# Designing a minibinder against a bacterial regulatory protein

The target is a regulatory protein from bacteria, and the sequence shown may be only one of its domains.

Target sequence: MLNIGYGNIVPLNRIIAIVSSDSAPIKRMIHEGQKTGKLVDATYGRKTRSVVITDSGHIVLSAFTADSLAKRADGSYNESNSRKSDD

Starting binder, 63 residues: SFFEEYGMPPSNFGGPGMTLEELRRSRAYFVRILEEKGRKRPSLRKVLEFLIEAADEQIAELQ

The predicted pose of the binder on its target:
């Protein structure tokens, strides 16, 4: 499970990508997601810094940087692996 | 790492400082997921198409 802030949790196995929100194409993607109802805003009013893409096509906005979320995901993956080895 | 096990793009995708190789690998990953999962998932397909276009725009800027 990945905590993307403020109690919003995404299962690691549902994540397709974690991307930065700095570039214009990603900002356009966020805008289109607002129109389609597939956007989950987990920023709580703070600046969006990253986006988590799930295998359902939802885009989840986070105020954490993509690097911070990547580090959290890596930590969660290692903890899950130490309980049950899949690799 | 989590990213290496799934072949995911580096977390700097969509941010500054990506190399051409990183962008091309990211694009290839998104195309692969589109092919594997996108046929029956139109919302995912649309998001992946945006991500592929993003990679292509950044690649064009570096060439």
């Amino acid at each position: 499970m990945l905590n993307i802030g403020y109690g919003n949790i995404v299962p690691l196995n549902r994540i397709i990508a974690i991307v930065s929100s700095d570039s214009a194409p990603i900002k356009r993607m966020i805008h289109e997601g607002q129109k389609t109802g597939k956007l989950v805003d987990a920023t709580y009013g703070r600046k969006t810094r990253s986006v988590v893409i799930t295998d359902s096509g939802h885009i989840v906005l986070s105020a954490f940087t993509a690097d911070s979320l990547a580090k959290r995901a890596d930590g969660s993956y290692n903890e899950s692996n130490s309980r049950k080895s899949d690799d | 790492s989590f990213f290496e096990e799934y072949g995911m793009p580096p977390s700097n995708f969509g941010g500054p400082g990506m190399t051409l190789e990183e962008l091309r690998r990211s694009r290839a990953y998104f195309v692969r997921i589109l092919e594997e999962k996108g046929r029956k998932r139109p919302s995912l397909r649309k998001v992946l198409e945006f991500l592929i276009e993003a990679a292509d725009e950044q690649i064009a800027e570096l060439q």

The structures below are computed models, and every effect was worked out by comparing a structure prediction model's interface scores, so nothing here was measured in a laboratory.

## S43Y

The starting design was the first reference, the design against which each replacement was compared. S43 sits at the start of the binder's third helix, where it lay against K38, a loop residue of the target. The replacement put a large aromatic tyrosine in place of the small serine.

Looking at S43Y, the predicted binding verdict was neutral, and the reference stayed as it was. Y43 still rested on the target's K38. Both side chains carry a hydroxyl group, so the new one probably remained at ease beside a charged lysine, while its extra size brought no clear return.

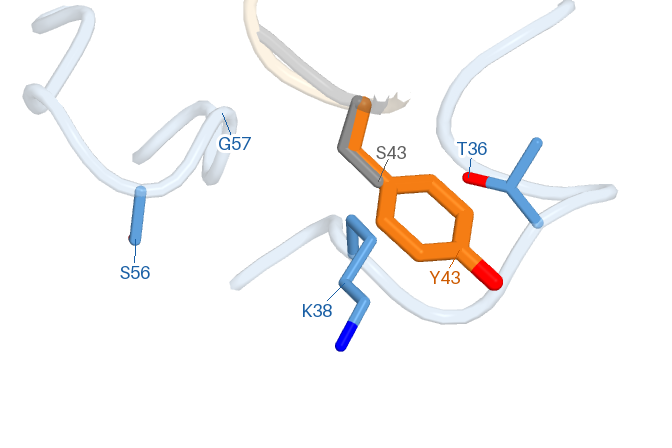
S43Y in close-up, with the old side chain in gray, the new one in orange and the target's T36, K38, S56 and G57 in blue. These views use one predicted model apiece and draw its polar contacts as dashes; the text goes by what most predictions agree on, which may be fewer bonds.

## L48M

L48, also in the third helix, came only marginally near I16, a residue in one of the target's strands. The replacement exchanged one greasy side chain for another that is longer and more flexible.

On the matter of L48M, binding was predicted to be essentially unaffected, so the reference did not change. M48 now made a proper contact with the target's I16. Leucine and methionine are similar in size and greasiness, which may be why the exchange mattered so little.

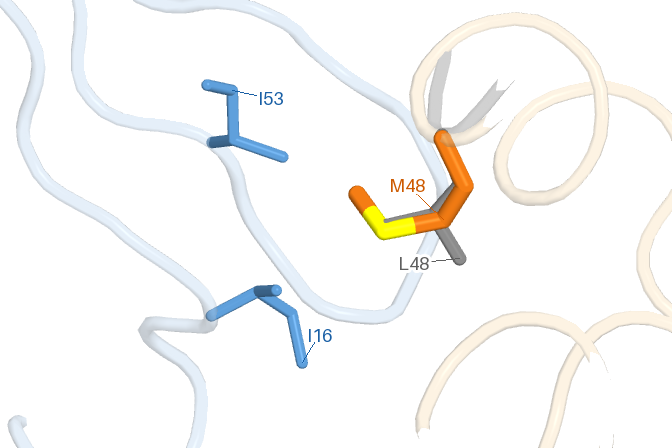
L48M in close-up, with the target's I16 and I53.

## F2L + F3Y + G14L

This design made three replacements at once. In the first helix, F2 packed against the target's L12, I15, A73 and Y77, and its backbone hydrogen-bonded to D74. Its neighbor F3 touched I18 and A70. G14, in the loop after that helix, has no side chain to pack, but its backbone hydrogen-bonded with D22 and S23.

With F2L + F3Y + G14L, the binder was predicted to form its complex with the target more readily. The design became the new reference, carrying all three replacements forward.

The binder settled into a shifted pose. L2 now packed on the target's I16 and Y3 on I15, while L14 lay against V19 and paired with S20, backbone to backbone. The binder's N12 also gained hydrogen bonds to S20. One plausible gain is the greasy side chain that L14 offered to V19, but the three replacements came together and none can be given the credit.

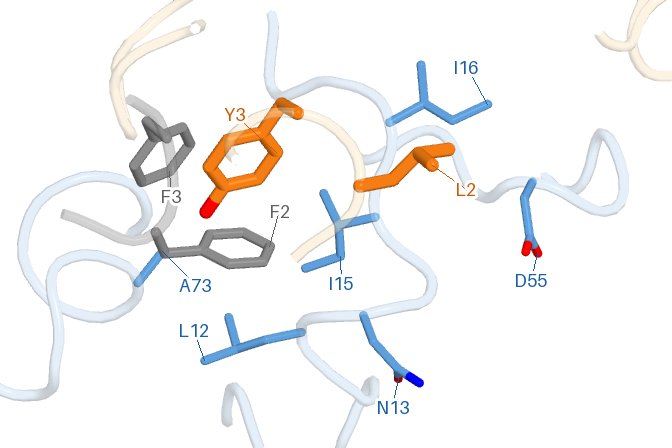
F2L + F3Y in close-up, with the old binder laid onto the new pose and the target's L12, N13, I15, I16, D55 and A73 drawn.

## L51M

L51 lies in the third helix, where it packed against two greasy target residues, M29 in a helix and I53 in a strand. The replacement was again leucine to methionine.

The L51M variant was scored, and the predicted verdict was detrimental. The reference was kept. M51 held on to M29 and I53 and even added V19, while the binder's P10 lost its contact with A73. The contacts at position 51 do not explain the result.

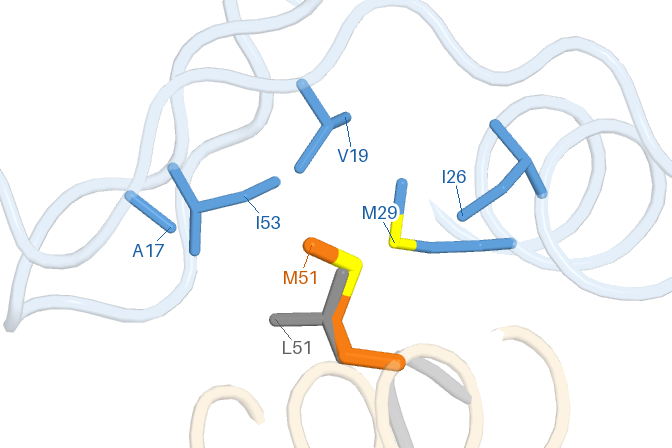
L51M in close-up, with the target's A17, V19, I26, M29 and I53.

## L44F

L44, near the start of the third helix, packed on the target's D55 and G57. The replacement brought in a bulkier, aromatic side chain.

Looking at L44F, the predicted binding verdict was strongly unfavorable, and the reference stood. F44 kept D55, exchanged G57 for I16, and the binder's N12 lost its hydrogen bond to the backbone of S20. The likeliest reason is size: the ring may have been too large for a place that leucine filled well.

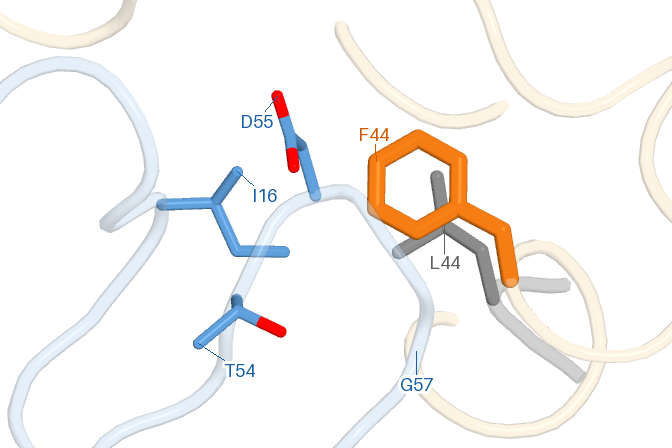
L44F in close-up, with the target's I16, D55, T54 and G57.

## P16S

P16 belongs to the loop between the binder's first two helices, and it came only just within reach of the target's S20. The replacement was a small, polar serine.

On the matter of P16S, binding was predicted to suffer, and the reference was unchanged. S16 made no lasting contact with the target. So little was touched before or after that the contacts hardly account for the loss. Proline does stiffen a backbone, and a looser loop is one possible cause.

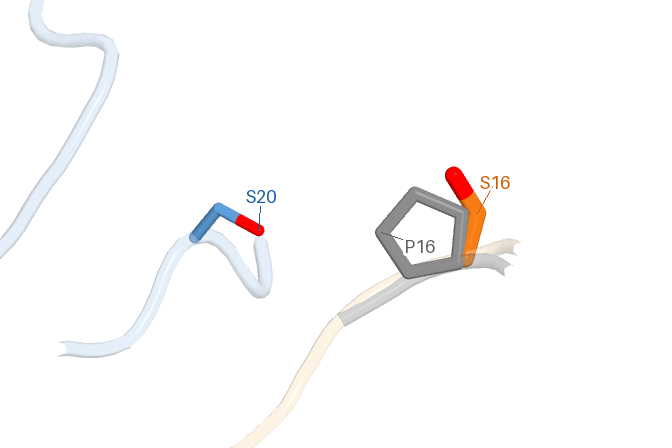
P16S in close-up, with the target's S20.

## F13Y

F13 is in the same loop. It packed on the target's A17 and I18 and hydrogen-bonded with I18, backbone to backbone. The replacement kept the aromatic ring and added a hydroxyl group.

With F13Y, the binder was predicted to form its complex with the target more readily, and this design became the new reference.

The pose shifted. Y13 now lay on A66, D67 and A70, all on a target helix, while the binder's N12 took over both the packing on A17 and the backbone pairing with I18. L14 paired with I18 as well. Tyrosine probably suits this mixed surface, since its ring can rest on the alanines while its hydroxyl tolerates the charged D67 nearby.

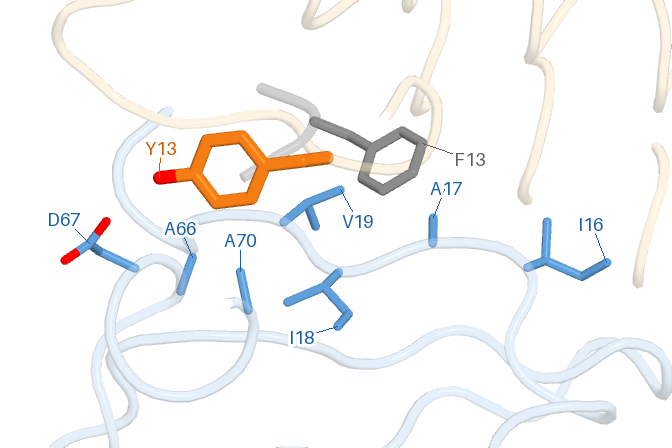
F13Y in close-up, with the target's I16, A17, I18, V19, A66, D67 and A70.

## S1M

S1, the first residue of the binder, hovered near N78 at the far end of the target's last helix. The replacement exchanged a small polar side chain for a long greasy one.

The S1M variant was scored, and the predicted verdict was detrimental, leaving the reference in place. M1 found no steady partner on the target. The contact given up was faint, so the evidence is thin, but a greasy side chain with nothing greasy to cover would be expected to gain little here.

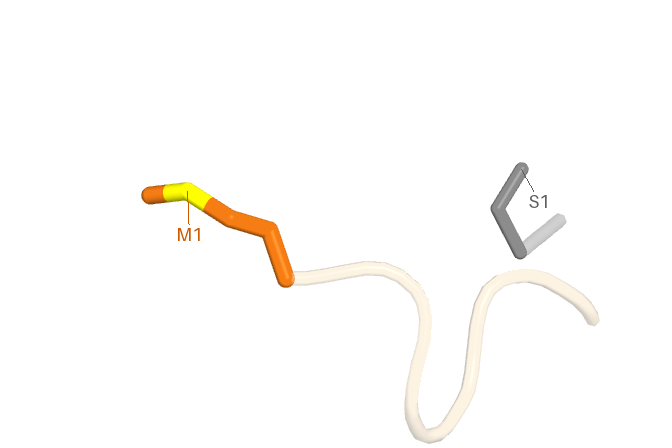
S1M in close-up, with the old binder laid onto the new pose and no target residue close enough to be drawn.

## V47N

V47 faces the target from the third helix, where it packed on M29, I53 and I59, all greasy. The replacement was asparagine, which is polar.

Looking at V47N, the predicted binding verdict was favorable, and the design became the new reference. N47 gave up I53 and I59 but kept M29, and its side chain hydrogen-bonded to the backbone of G57. Nearby, the binder's S43 now touched G57 too. The new hydrogen bond probably more than repaid the lost greasy packing.

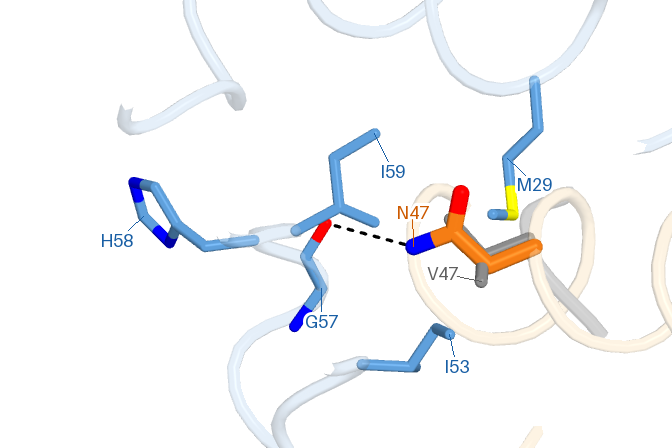
V47N in close-up, with the target's M29, I53, G57, H58 and I59.

## S1V + E4F + N47L

Three replacements were made together. In the reference, S1 hydrogen-bonded to the target's D74. E4, in the first helix, sat close to that same D74, a pairing of like charges. N47 packed on M29 and held its hydrogen bond to the backbone of G57.

On the matter of S1V + E4F + N47L, binding was predicted to suffer badly, so the reference stayed. V1 came only near K71, and F4 stayed at the margin of D74. L47 covered M29, I53, G57 and I59, a wider greasy patch than before. Two hydrogen bonds had gone, which may have cost more than the added packing returned, though the design cannot show which replacement did the harm.

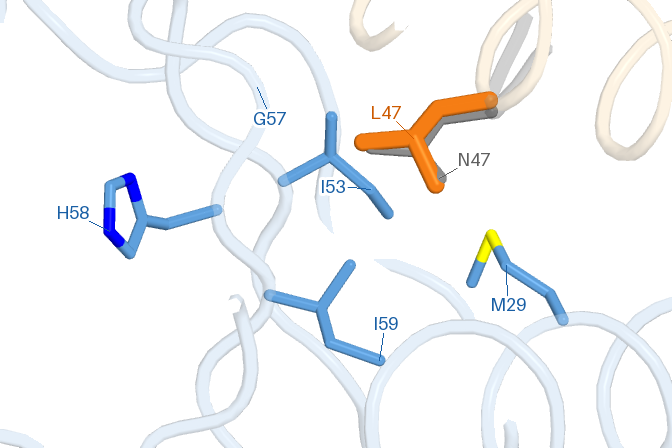
N47L in close-up, with the target's M29, I53, G57, H58 and I59.

## Y13L + L14V + R41E

Here Y13 lay on the target's A66, D67 and A70. Beside it, L14 packed on V19 and paired with the backbones of I18 and S20. R41, in the loop before the third helix, used its side chain to hydrogen-bond to the backbone of D55.

With Y13L + L14V + R41E, the binder was predicted to form its complex with the target far less readily, and the reference was kept.

The pose shifted. L13 left the target's helix for A17 and I18, and V14 kept V19 and S20 but lost I18. E41 formed a salt bridge with K38, a sensible pairing of opposite charges that did not rescue the design. Losing the aromatic ring at position 13 may have contributed, but the three effects cannot be separated.

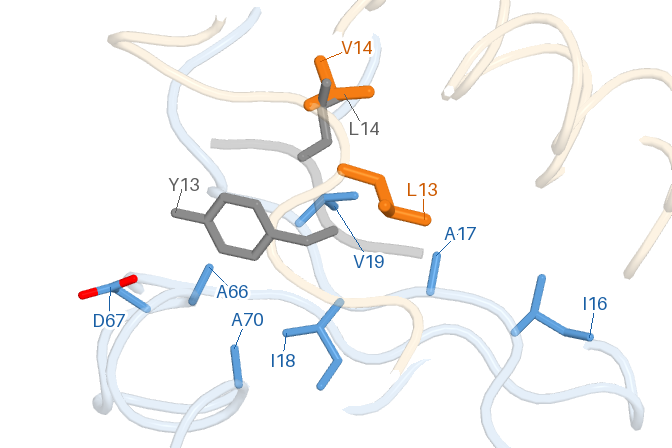
Y13L + L14V in close-up, with the target's I16, A17, I18, V19, A66, D67 and A70.

## S43I

Position 43 came up again, now with S43 packed on the target's G57. The replacement was isoleucine, which is bulkier and has no polar group.

The S43I variant was scored, and the predicted verdict was severely detrimental. The reference did not change. I43 touched both K38 and G57, yet the pose shifted, and the binder's N12 lost its pairing with I18 while Y13 came away from A66. Tyrosine had been tolerated here in an earlier reference, so size alone is unlikely to be the problem. A greasy side chain beside the charged K38 is a likelier one.

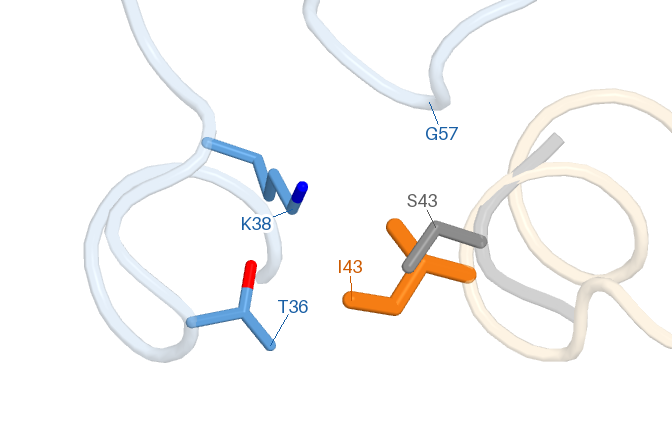
S43I in close-up, with the target's T36, K38 and G57.

## N47F

N47 still packed on M29 and hydrogen-bonded to the backbone of G57. This replacement, made alone, put a large aromatic ring in its place.

Looking at N47F, the predicted binding verdict was neutral, and the reference was retained. F47 spread over M29, G33, K38, G57, H58 and I59, while the binder's L44 lost D55. Broad packing by the ring probably made up for the missing hydrogen bond without surpassing it.

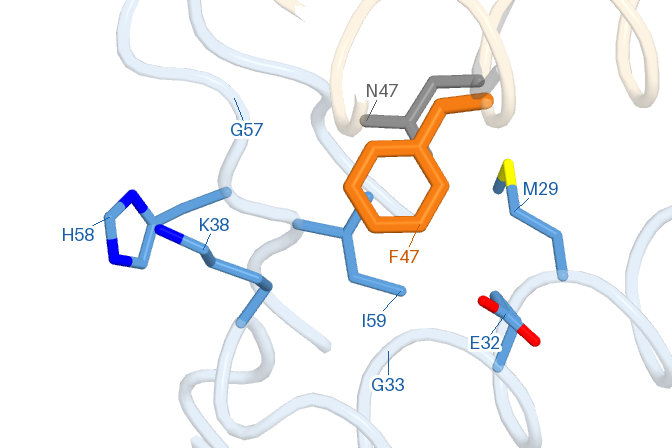
N47F in close-up, with the target's M29, E32, G33, K38, G57, H58 and I59.

## Y3E + Y13I + I33L

Y3, in the first helix, only skirted the target's D67 and K71. Y13 lay on A66, D67 and A70, and I33, in the second helix, packed on I16. All three were replaced together.

On the matter of Y3E + Y13I + I33L, binding was predicted to suffer badly, and the reference stood. E3 made no lasting contact, I13 kept only A70, and L33 still packed on I16. The shrunken contact at position 13 is the most visible loss and may have mattered, but blame cannot be assigned within the set.

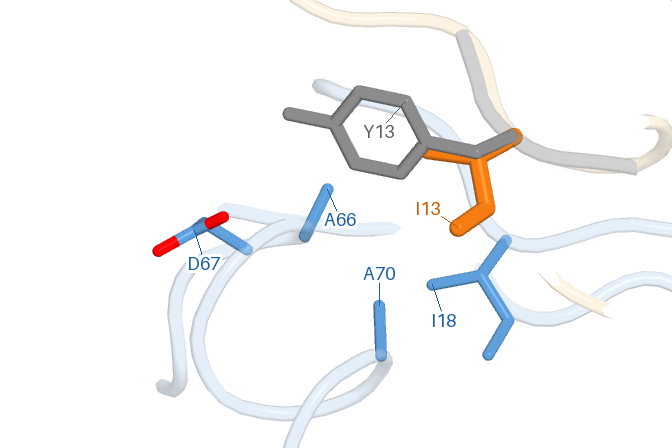
Y13I in close-up, with the target's I18, A66, D67 and A70.

## L14A

L14 packed on the target's V19, while its backbone paired with I18 and S20. The replacement cut the side chain down to a single methyl group.

With L14A, the binder was predicted to form its complex with the target far less readily, so the reference was kept. A14 still touched V19, but its backbone pairings were gone, the pose shifted, and N12 lost its own pairing with I18. Alanine was probably too small to hold this stretch of loop in place.

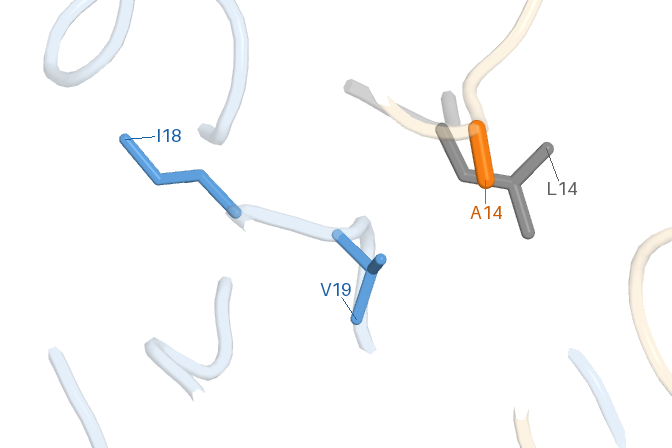
L14A in close-up, with the target's I18 and V19.

## L14W

The same leucine, with the same contacts, was now exchanged for the much larger, aromatic tryptophan.

The L14W variant was scored, and the predicted verdict was severely detrimental. The reference remained. W14 kept V19 and the pairing with I18 but lost S20, and the pose shifted. A new salt bridge between the binder's K37 and the target's D55 did not make up the difference. Tryptophan was probably too bulky for a place that suits leucine.

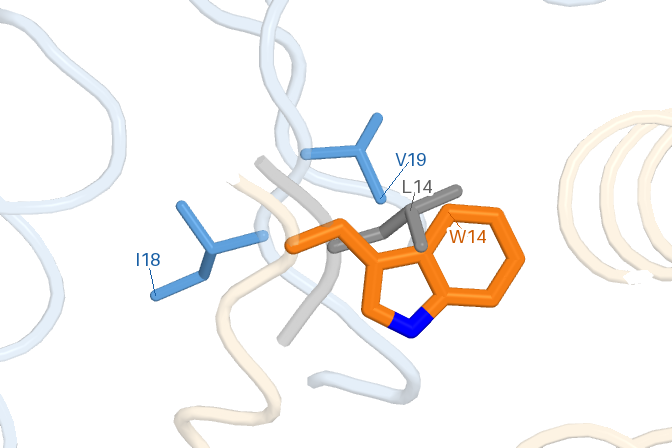
L14W in close-up, with the target's I18 and V19.

## I33M

I33, in the second helix, packed on the target's I16. The replacement was methionine, equally greasy but more flexible.

Looking at I33M, the predicted binding verdict was neutral, and the reference was not replaced. M33 sat more loosely against I16. The two side chains are alike in greasiness and similar in size, so a small effect is unsurprising.

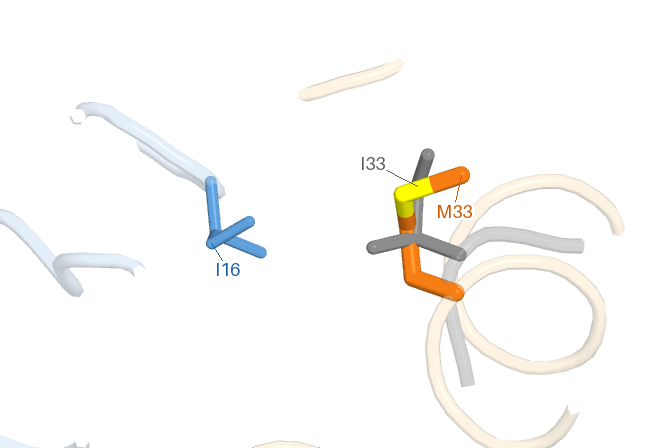
I33M in close-up, with the target's I16.

## Y13Q + P16L + F50W

Y13 lay on A66, D67 and A70, and P16 sat just within reach of S20. F50, in the third helix, packed on the target's R28, M29 and E32. This design replaced all three.

On the matter of Y13Q + P16L + F50W, binding was predicted to suffer badly, and the reference stayed. Q13 came only near A66, and L16 had no steady partner. W50 kept all of F50's contacts and added P25. The pose shifted. Loss of the ring at position 13 may again have hurt, but the replacements were not tested apart.

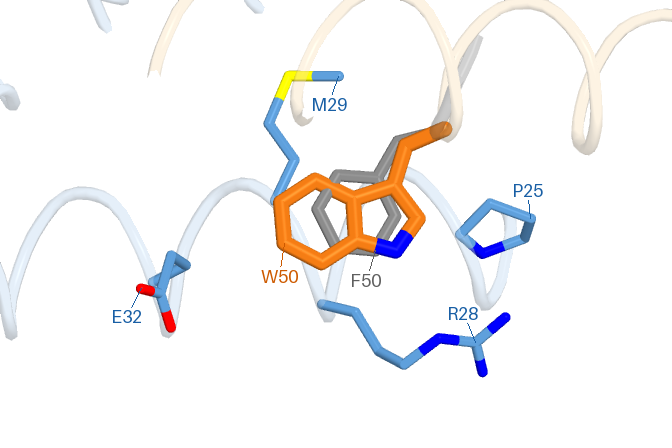
F50W in close-up, with the target's P25, R28, M29 and E32.

## The final design

The overall best was the design that V47N had produced. It carries F2L, F3Y, F13Y, G14L and V47N, and it is predicted to bind far better than the starting design.

Final sequence: SLYEEYGMPPSNYLGPGMTLEELRRSRAYFVRILEEKGRKRPSLRKNLEFLIEAADEQIAELQ

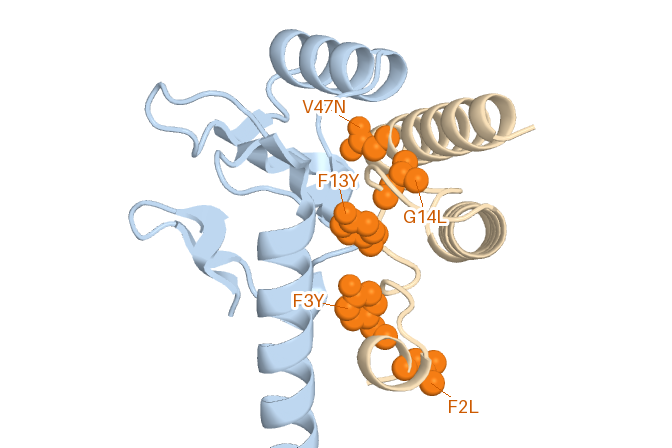
The whole final complex, with the target in pale blue, the binder in pale orange and the side chains that differ from the start as orange spheres.

## What this target wants from a binder

The predictions favor a binder that addresses three areas of the target.

The first is the strand from I16 to S20, met by the binder's loop. Position 14 carries much of this contact, and leucine is favored there: alanine and tryptophan, each tried alone, were both predicted to be far worse. Next to it, N12 pairs with I18. Proline is favored at position 16, since serine alone was predicted to weaken binding.

The second is the target's last helix, around A66, D67 and A70. Tyrosine is favored at position 13, where it improved on phenylalanine. Leucine, isoleucine and glutamine appeared there only in designs with other replacements, all predicted to be far worse, so avoiding them is a reasonable but unproven rule. At position 1, near D74 and N78, a small polar serine is favored over methionine.

The third is the surface formed by M29, K38, D55 and G57, met by the binder's third helix. Leucine is favored at positions 44 and 51. Position 47 accepts either asparagine, which can hydrogen-bond to the backbone of G57, or a broad phenylalanine. Position 43, close to K38, tolerates serine or tyrosine, but isoleucine is best avoided. F50 packs well on R28, M29 and E32, though it was never tested alone.

Positions 33 and 48 look forgiving, as each accepted methionine with little change. Across the whole interface, added contacts were a poor guide by themselves: several replacements touched more of the target and were still predicted to bind less well. What the predictions favor is a side chain of the right size and polarity that leaves the binder's pose undisturbed.